Refining a minibinder against phosphopantetheine adenylyltransferase

The target is phosphopantetheine adenylyltransferase from Legionella pneumophila, an enzyme of coenzyme A biosynthesis. The site spans helices, strands and loops, mixing hydrophobic and polar side chains.

Target sequence: MQMVINEMKQKAIYPGTFDPVTNGHIDIITRASTIFPELIVAVASNKNKRPYLSWETRISLLEESVGHLTGVRVVGFDNLLIDFVLEQSAGIILRGLRAVSDFEYEFQLAGMNRKLSKKVETLFLTPAEHLMYISSTLVREIAALNGDISQFVPPNVVRELKKRQNEI

Starting binder, 79 residues: SSEERVKELKEAIRNLNDITLGDDTDKEEIKKLVEKAKKKIEVLKKAFKKEGIAPDSEEYILLELLELLVEIVEEKLAQ

Co-folded model of the target and the binder:
């Protein structure tokens, strides 16, 4: 029991839609990889909201961007988050807090997840200050206007979104 | 059945929880999911009262969590 619980707290799940992944996400993943021996970047299918990029594309862009980091894996999921976390034998849900994030909102969600399982804790990281205002929504909006997103996302995301625009 | 209701409740929770994982601002799609969840909550609350479903049952706990999640998402929408 105690050894299993301790091992669960060595593994963190960083869930999100990553539609697309941004430099803010990369910063959090990079910093989390130095804290947790195992980090799963968990990509939600989000099929009820018609994502901008396919599930497979979002996973692939993440693997290319963070797959080099020791202990980091990218995994897709389409079930209830807490069930996925327990299936992975993880004890930590990691969330990012950005300038555009609603802290009270994230606090309430953490409380809900703890009510669903007492084995799982929610932890928060903030990105570097210059990255706090970057969101996937902002990136999508700039890209839709043919703006330059190169400062906000990894280079492979720049290429992918340019390819998407050329497929009109 | 109890198993069917658990499955339906988990699916409803998952649909709203997926919203919380993104930074999507499409409020109309979110409102539709919230309204669907509220209708399900209303139907199940009546059924649970009629059938005397225990407050410590999995069904009841999941229903309360869905209610909480709806409130959380609605507060976000009002901003």
């Amino acid at each position: 029991m105690q050894m299993v619980i301790n091992e669960m707290k060595q593994k963190a799940i960083y869930p999100g839609t990553f539609d697309p992944v941004t430099n803010g996400h990369i910063d959090i993943i990079t910093r989390a990889s130095t804290i947790f021996p195992e980090l799963i970047v968990a990509v939600a299918s989000n099929k009820n909201k018609r994502p901008y990029l396919s599930w497979e594309t979002r996973i692939s862009l993440l693997e290319e961007s963070v797959g080099h980091l020791t202990g980091v894996r990218v995994v897709g999921f389409d079930n209830l988050l807490i069930d996925f976390v327990l299936e992975q034998s993880a004890g930590i849900i990691l969330r990012g807090l950005r300038a555009v994030s609603d802290f009270e909102y994230e606090f309430q969600l953490a409380g809900m997840n703890r009510k669903l399982s007492k084995k799982v804790e929610t932890l928060f990281l903030t990105p570097a200050e210059h990255l706090m205002y970057i969101s996937s929504t902002l990136v999508r909006e700039i890209a839709a206007l043919n703006g330059d997103i190169s400062q906000f996302v990894p280079p492979n995301v720049v290429r992918e979104l340019k390819k998407r625009q050329n497929e009109i | 059945s109890s198993e069917e209701r658990v499955k339906e409740l988990k699916e409803a929770i998952r649909n709203l929880n997926d919203i919380t994982l993104g930074d999507d601002t499409d409020k109309e799609e979110i409102k539709k999911l919230v309204e669907k969840a509220k209708k399900k909550i209303e139907v199940l609350k009546k059924a649970f009262k009629k059938e005397g479903i225990a407050p410590d049952s999995e069904e009841y706990i999941l229903l309360e969590l869905l209610e909480l999640l709806v409130e959380i998402v609605e507060e976000k929408l009002a901003q």

Initially, binder helix 1 touches target P15, G16, K49 and L80, while helix 3 lies along the target from Y105 to L116. All structures here are modeled, so every binding effect is a prediction, not a measurement. Each step edits the incumbent, the best design so far.

Problem 1. Could you tell me whether K10M/E29A/K76G improves the binder's predicted affinity?

Solution. No, predicted affinity drops sharply. In the incumbent, K10 forms a salt bridge with target D83, K76 rests on target Y105, and E29 grazes target K49 and R50. Methionine cannot keep that bridge, and glycine may loosen helix 3, but the variant cannot be placed reliably, so the cause is uncertain.

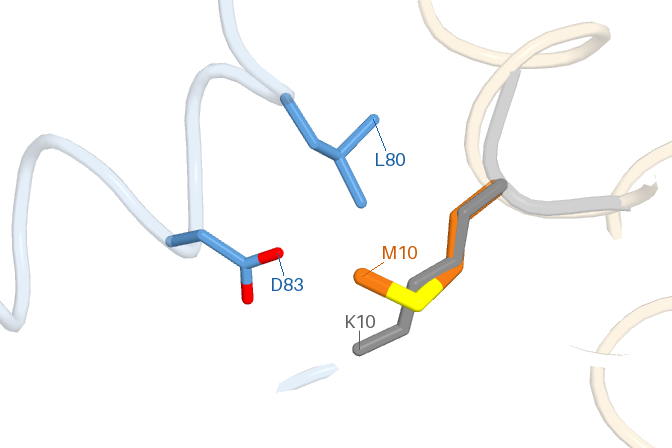
K10M near target L80 and D83, with the variant laid onto the earlier pose, the old side chain gray, the new orange and target residues blue. Dashes in these pictures mark polar contacts in a single prediction; a bond that most other predictions lack is treated as absent in the text.

Problem 2. True or false: compared with the incumbent, I13K/Q79N changes predicted binding very little.

Solution. False; predicted binding deteriorates greatly. Binder I13, in helix 1, leans on target L80, and the terminal Q79 hydrogen-bonds to target D102. A charge beside leucine is plausibly costly, and asparagine has less reach, though no dependable pose emerges to test either idea.

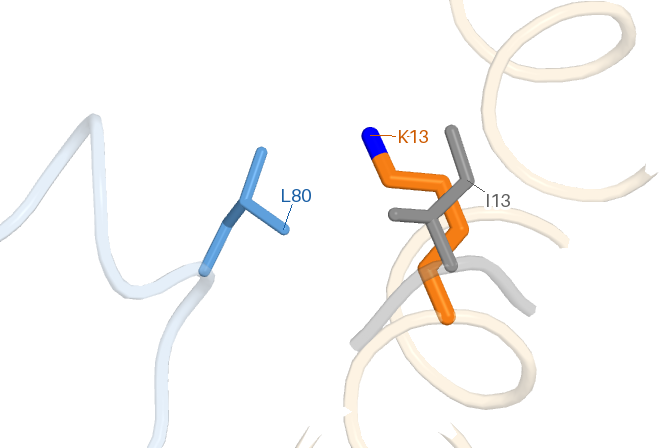
I13K beside target L80.

Problem 3. Is it correct to say that D23A outperforms the incumbent in modeled binding?

Solution. Correct; it does better in the model and becomes the incumbent. In the loop after helix 1, D23 pairs with target R98 and bonds to target S136 and T137, whereas alanine only brushes target T17 and N46. However, binder L21 gains a backbone hydrogen bond with target T17, and binder N15 and D18 engage target K49 as binder D24 loses its bridge there. A small side chain may let the neighboring helix settle more favorably.

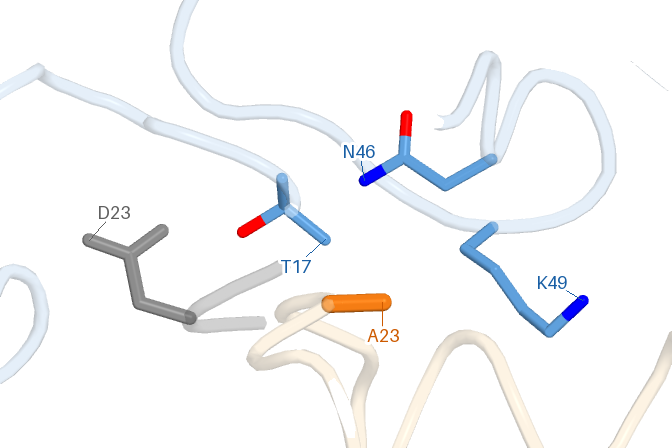
D23A with target T17, N46 and K49, the old binder laid onto the new pose.

Problem 4. True or false: I13F/D18S/E64R is predicted to bind less tightly than the incumbent.

Solution. True, it is predicted to bind far less tightly. Binder D18 and E64 lose their salt bridges to target K49 and K115, respectively. The bulkier F13 reaches target M112 as well as L80, and the pose shifts. Removing two acids that face lysines is a likely cost, although no edit is isolated.

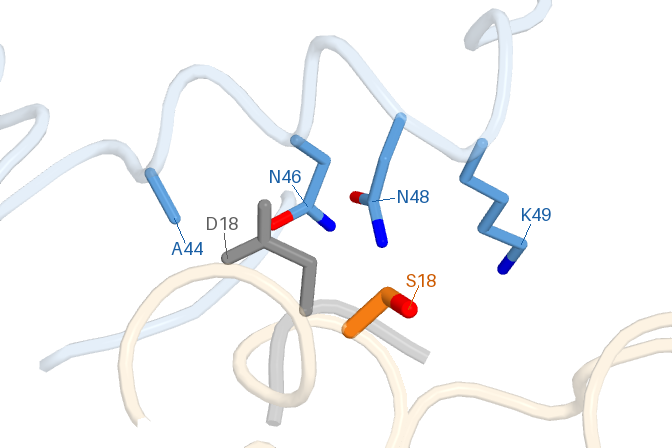
D18S among target A44, N46, N48 and K49.

Problem 5. Would you say that A23L/L62W improves computed affinity?

Solution. No, computed affinity drops. Binder L23 meets target D102 and Y105, away from alanine's partners, while W62 in helix 3 adds target L80 to its contact with L116. The binder shifts, and its N15 loses a bond to target K49. Extra bulk at either position may displace a better arrangement.

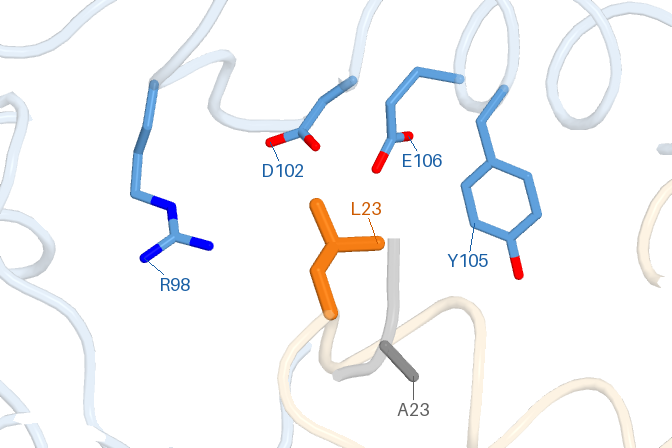
A23L with target R98, D102, Y105 and E106, the old binder laid onto the new pose.

Problem 6. True or false: L21R/E64F makes little difference to predicted binding.

Solution. False; predicted binding deteriorates badly. The incumbent's L21 nestles against target P15 and G16, a spot that seems ill suited to a long, charged arginine. Phenylalanine also cannot replace E64's charge pairing with target K115. The variant has no trustworthy pose to confirm either explanation.

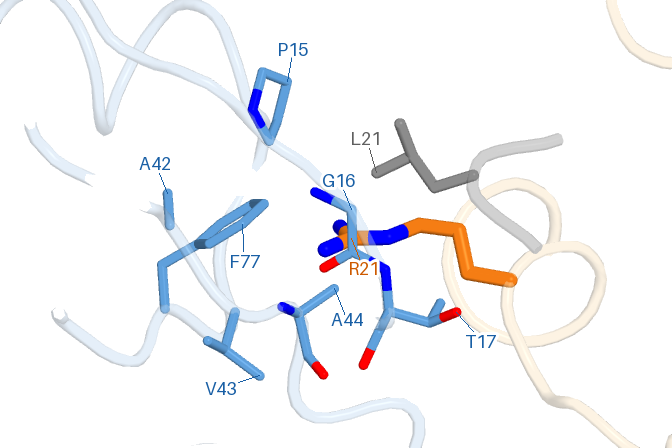
L21R near target P15, G16, T17 and F77, the variant laid onto the earlier pose.

Problem 7. Is it correct to expect R14Y/E29Y to outperform the incumbent?

Solution. Correct; it is predicted to bind better, and both edits carry forward. In helix 1, Y14 trades arginine's salt bridge with target D78 for packing against D78 and N79. In helix 2, Y29 lightly touches target N48 and K49, where glutamate has no lasting contact. Aromatic rings may cover these loops well, but either edit could be responsible.

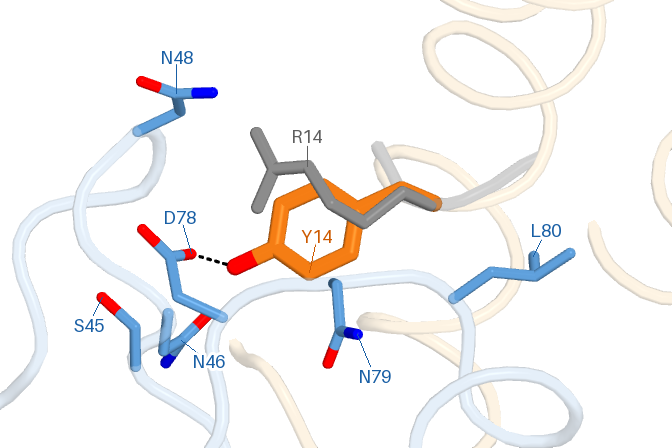
R14Y near target S45, D78, N79 and L80.

Problem 8. True or false: Y14M/D18V/L44D/L65Y binds less tightly than the incumbent in the model.

Solution. False; it is predicted to bind much more tightly and becomes the incumbent. Where binder L65 touches only target M112, Y65 spreads across L109, M112 and L116 and hydrogen-bonds to N113. A ring with a polar tip plausibly suits this largely hydrophobic helix face. Binder M14 keeps contact with target N79, V18 touches target K49 without the former salt bridge, and position 44 stays off the interface. The tyrosine is an attractive explanation, but credit belongs to the set.

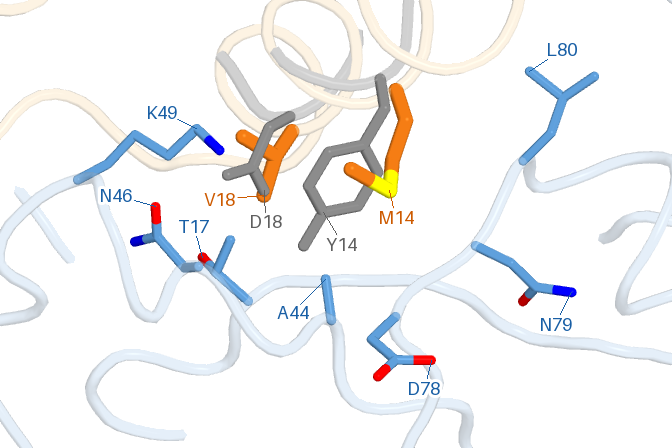
Y14M/D18V with target N46, K49, D78 and N79.

Problem 9. Can you tell whether M14Y/L33W/I61Y/Y65N improves predicted affinity?

Solution. No, predicted affinity falls steeply. Asparagine is too small to match Y65's coverage of the target helix. Larger rings might also crowd target K115 and L116, beside binder I61, or target K49, beside binder L33. With no convincing placement for the variant, these remain guesses.

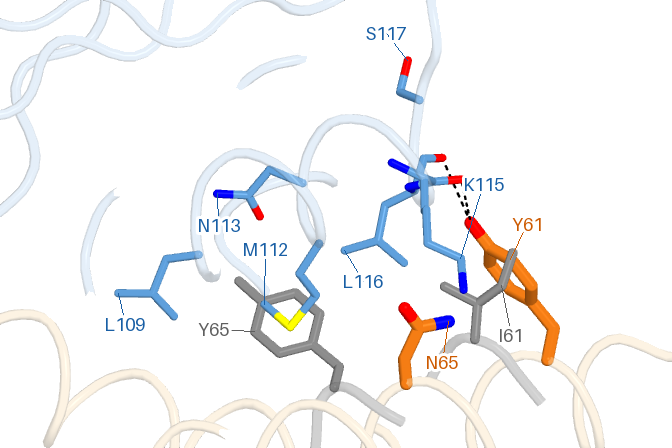
Y65N/I61Y by target L109, M112, N113, K115 and L116.

Problem 10. True or false: V18I/L21Q/L68R leaves modeled binding nearly unchanged.

Solution. False; modeled binding is far weaker. Binder Q21 only skims the site, losing leucine's fit against target P15 and G16 and its bonds to T17. In helix 3, R68 leaves target Q108 and L109 for M112, while binder I18 moves from target K49 to N46. Replacing two well-seated leucines with polar residues probably contributes.

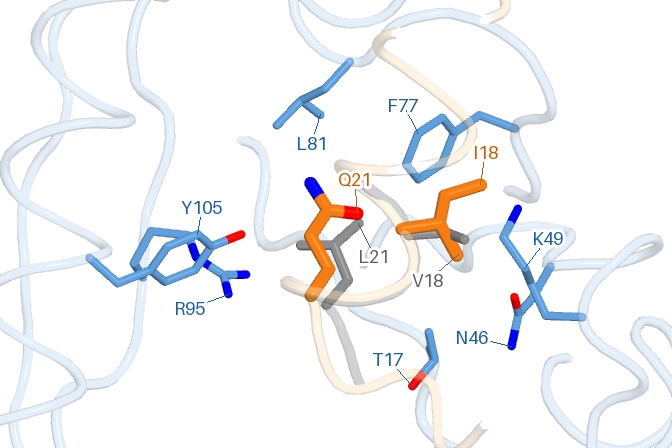
L21Q/V18I among target T17, N46, K49, F77 and R95.

Problem 11. Is it correct to say that M14Y alone beats the incumbent in predicted binding?

Solution. Incorrect; predicted performance is on par, so the incumbent keeps M14. Methionine touches target N79, while tyrosine adds D78 and hydrogen bonds to S45 and F77. Meanwhile, binder N15 and T20 lose bonds to target K49 and R95, so gains and losses may cancel.

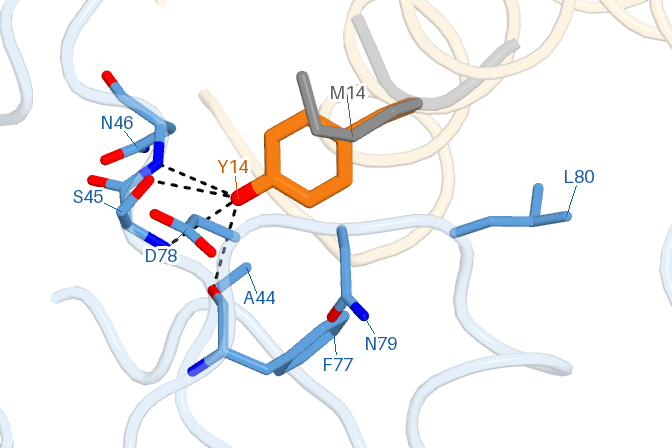
M14Y beside target S45, F77, D78 and N79.

Problem 12. True or false: Y29V/L62F/I72V is expected to bind less tightly than the incumbent.

Solution. True, expected binding is weaker. Binder V29 gives up most of tyrosine's contact with target N48 and K49, and V72 keeps target Y105 but loses L109. Binder F62 meets target L116 just as leucine does. The two smaller side chains may leave useful surface uncovered.

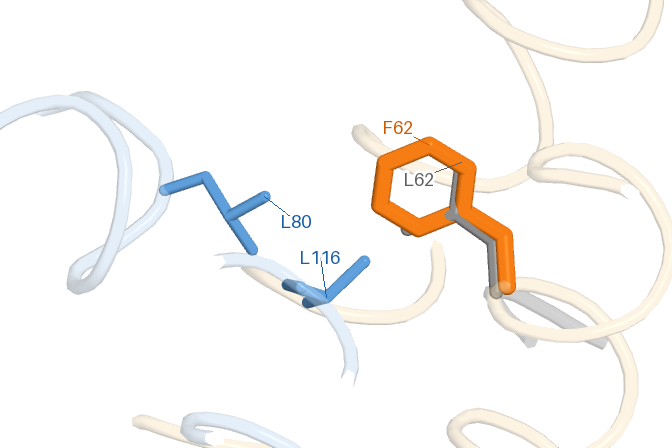
L62F near target L80 and L116.

Problem 13. Could you say whether M14Y/N17E/V18D improves computed affinity?

Solution. Yes, computed affinity improves, and all three helix 1 edits are kept. Binder Y14 hydrogen-bonds to target S45 and D78. E17 bonds to the backbone of target L81, a residue asparagine only grazes, and D18 restores the bridge to target K49 while bonding to N46. Since M14Y alone makes little difference, the gain probably depends on one or both acids, perhaps together with the tyrosine.

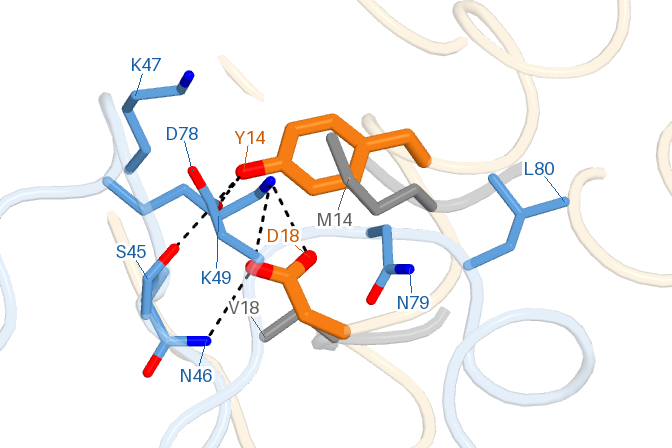
M14Y/V18D with target S45, N46, K49 and D78.

Problem 14. True or false: I19A/L33Y/L62F/E64A changes predicted binding very little.

Solution. False; predicted binding worsens greatly. Binder A64 loses glutamate's contact with target M112 and its bridge to K115, while A19 scarcely reaches target K49, on which isoleucine rests. Binder F62 sits more firmly against target L116, and position 33 remains peripheral. The added rings apparently cannot offset what the alanines remove.

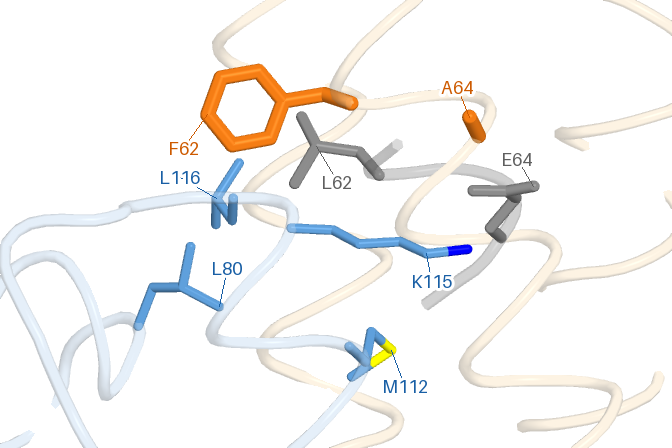
L62F/E64A by target L80, M112, K115 and L116.

Problem 15. Is it correct that Y14F/Y29F/L33M/L68D outperforms the incumbent in modeled binding?

Solution. Incorrect; it underperforms by a wide margin in the model. Lacking a hydroxyl, binder F14 loses the bonds to target S45 and D78. Binder D68 gains a bridge to target K115 but abandons leucine's contacts with Q108 and L109, and the light contacts of binder positions 29 and 33 dwindle. The lost bonds and packing may outweigh the new charge pair.

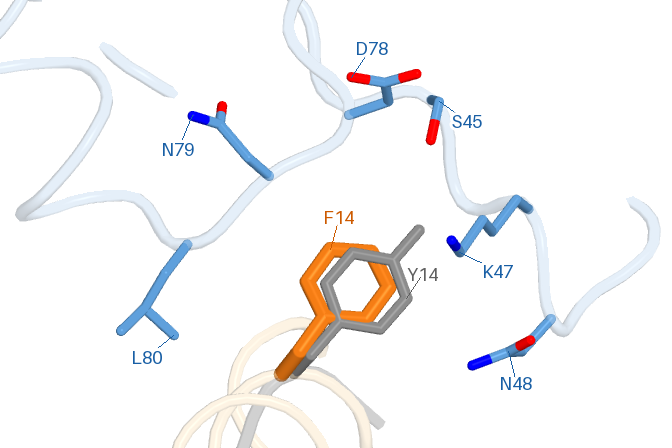
Y14F among target S45, K47, D78, N79 and L80.

The best design comes from step 13 and is predicted to bind far better than the start, with a confidently modeled interface. Its net edits are R14Y/N17E/D23A/E29Y/L44D/L65Y.

Final sequence: SSEERVKELKEAIYNLEDITLGADTDKEYIKKLVEKAKKKIEVDKKAFKKEGIAPDSEEYILLEYLELLVEIVEEKLAQ

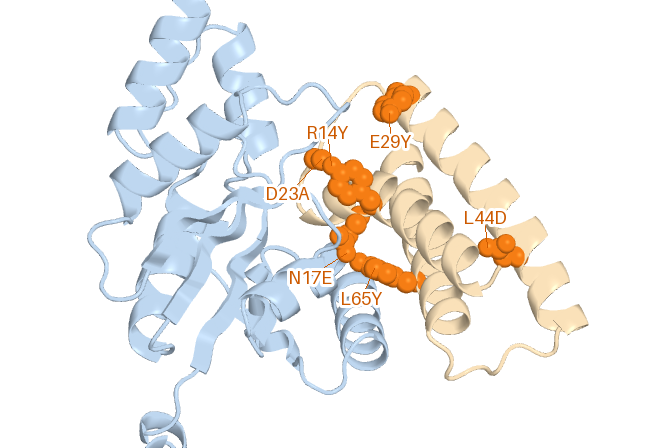
The final complex, with the target pale blue, the binder pale orange and side chains that differ from the start as orange spheres.

Along binder helix 1, the predictions favor aliphatic side chains at I13, against target L80, and L21, against target P15 and G16. Polar partners accompany them: K10 for target D83, E17 for the backbone of target L81, and D18 for target K49. Binder Y14 suits the loops around target S45 and D78, although methionine does about as well in one setting. In the following loop, alanine is favored at position 23, the only gain traced to a single edit.

Along helix 3, the predictions favor hydrophobic coverage from I61, Y65, L68 and I72 over the target helix from Y105 to L116, with acidic E64 facing target K115. They disfavor variants that put polar side chains at binder positions 21 or 68, remove the acid at 64, replace I13 or enlarge L62, though each of these warnings rests on combined edits.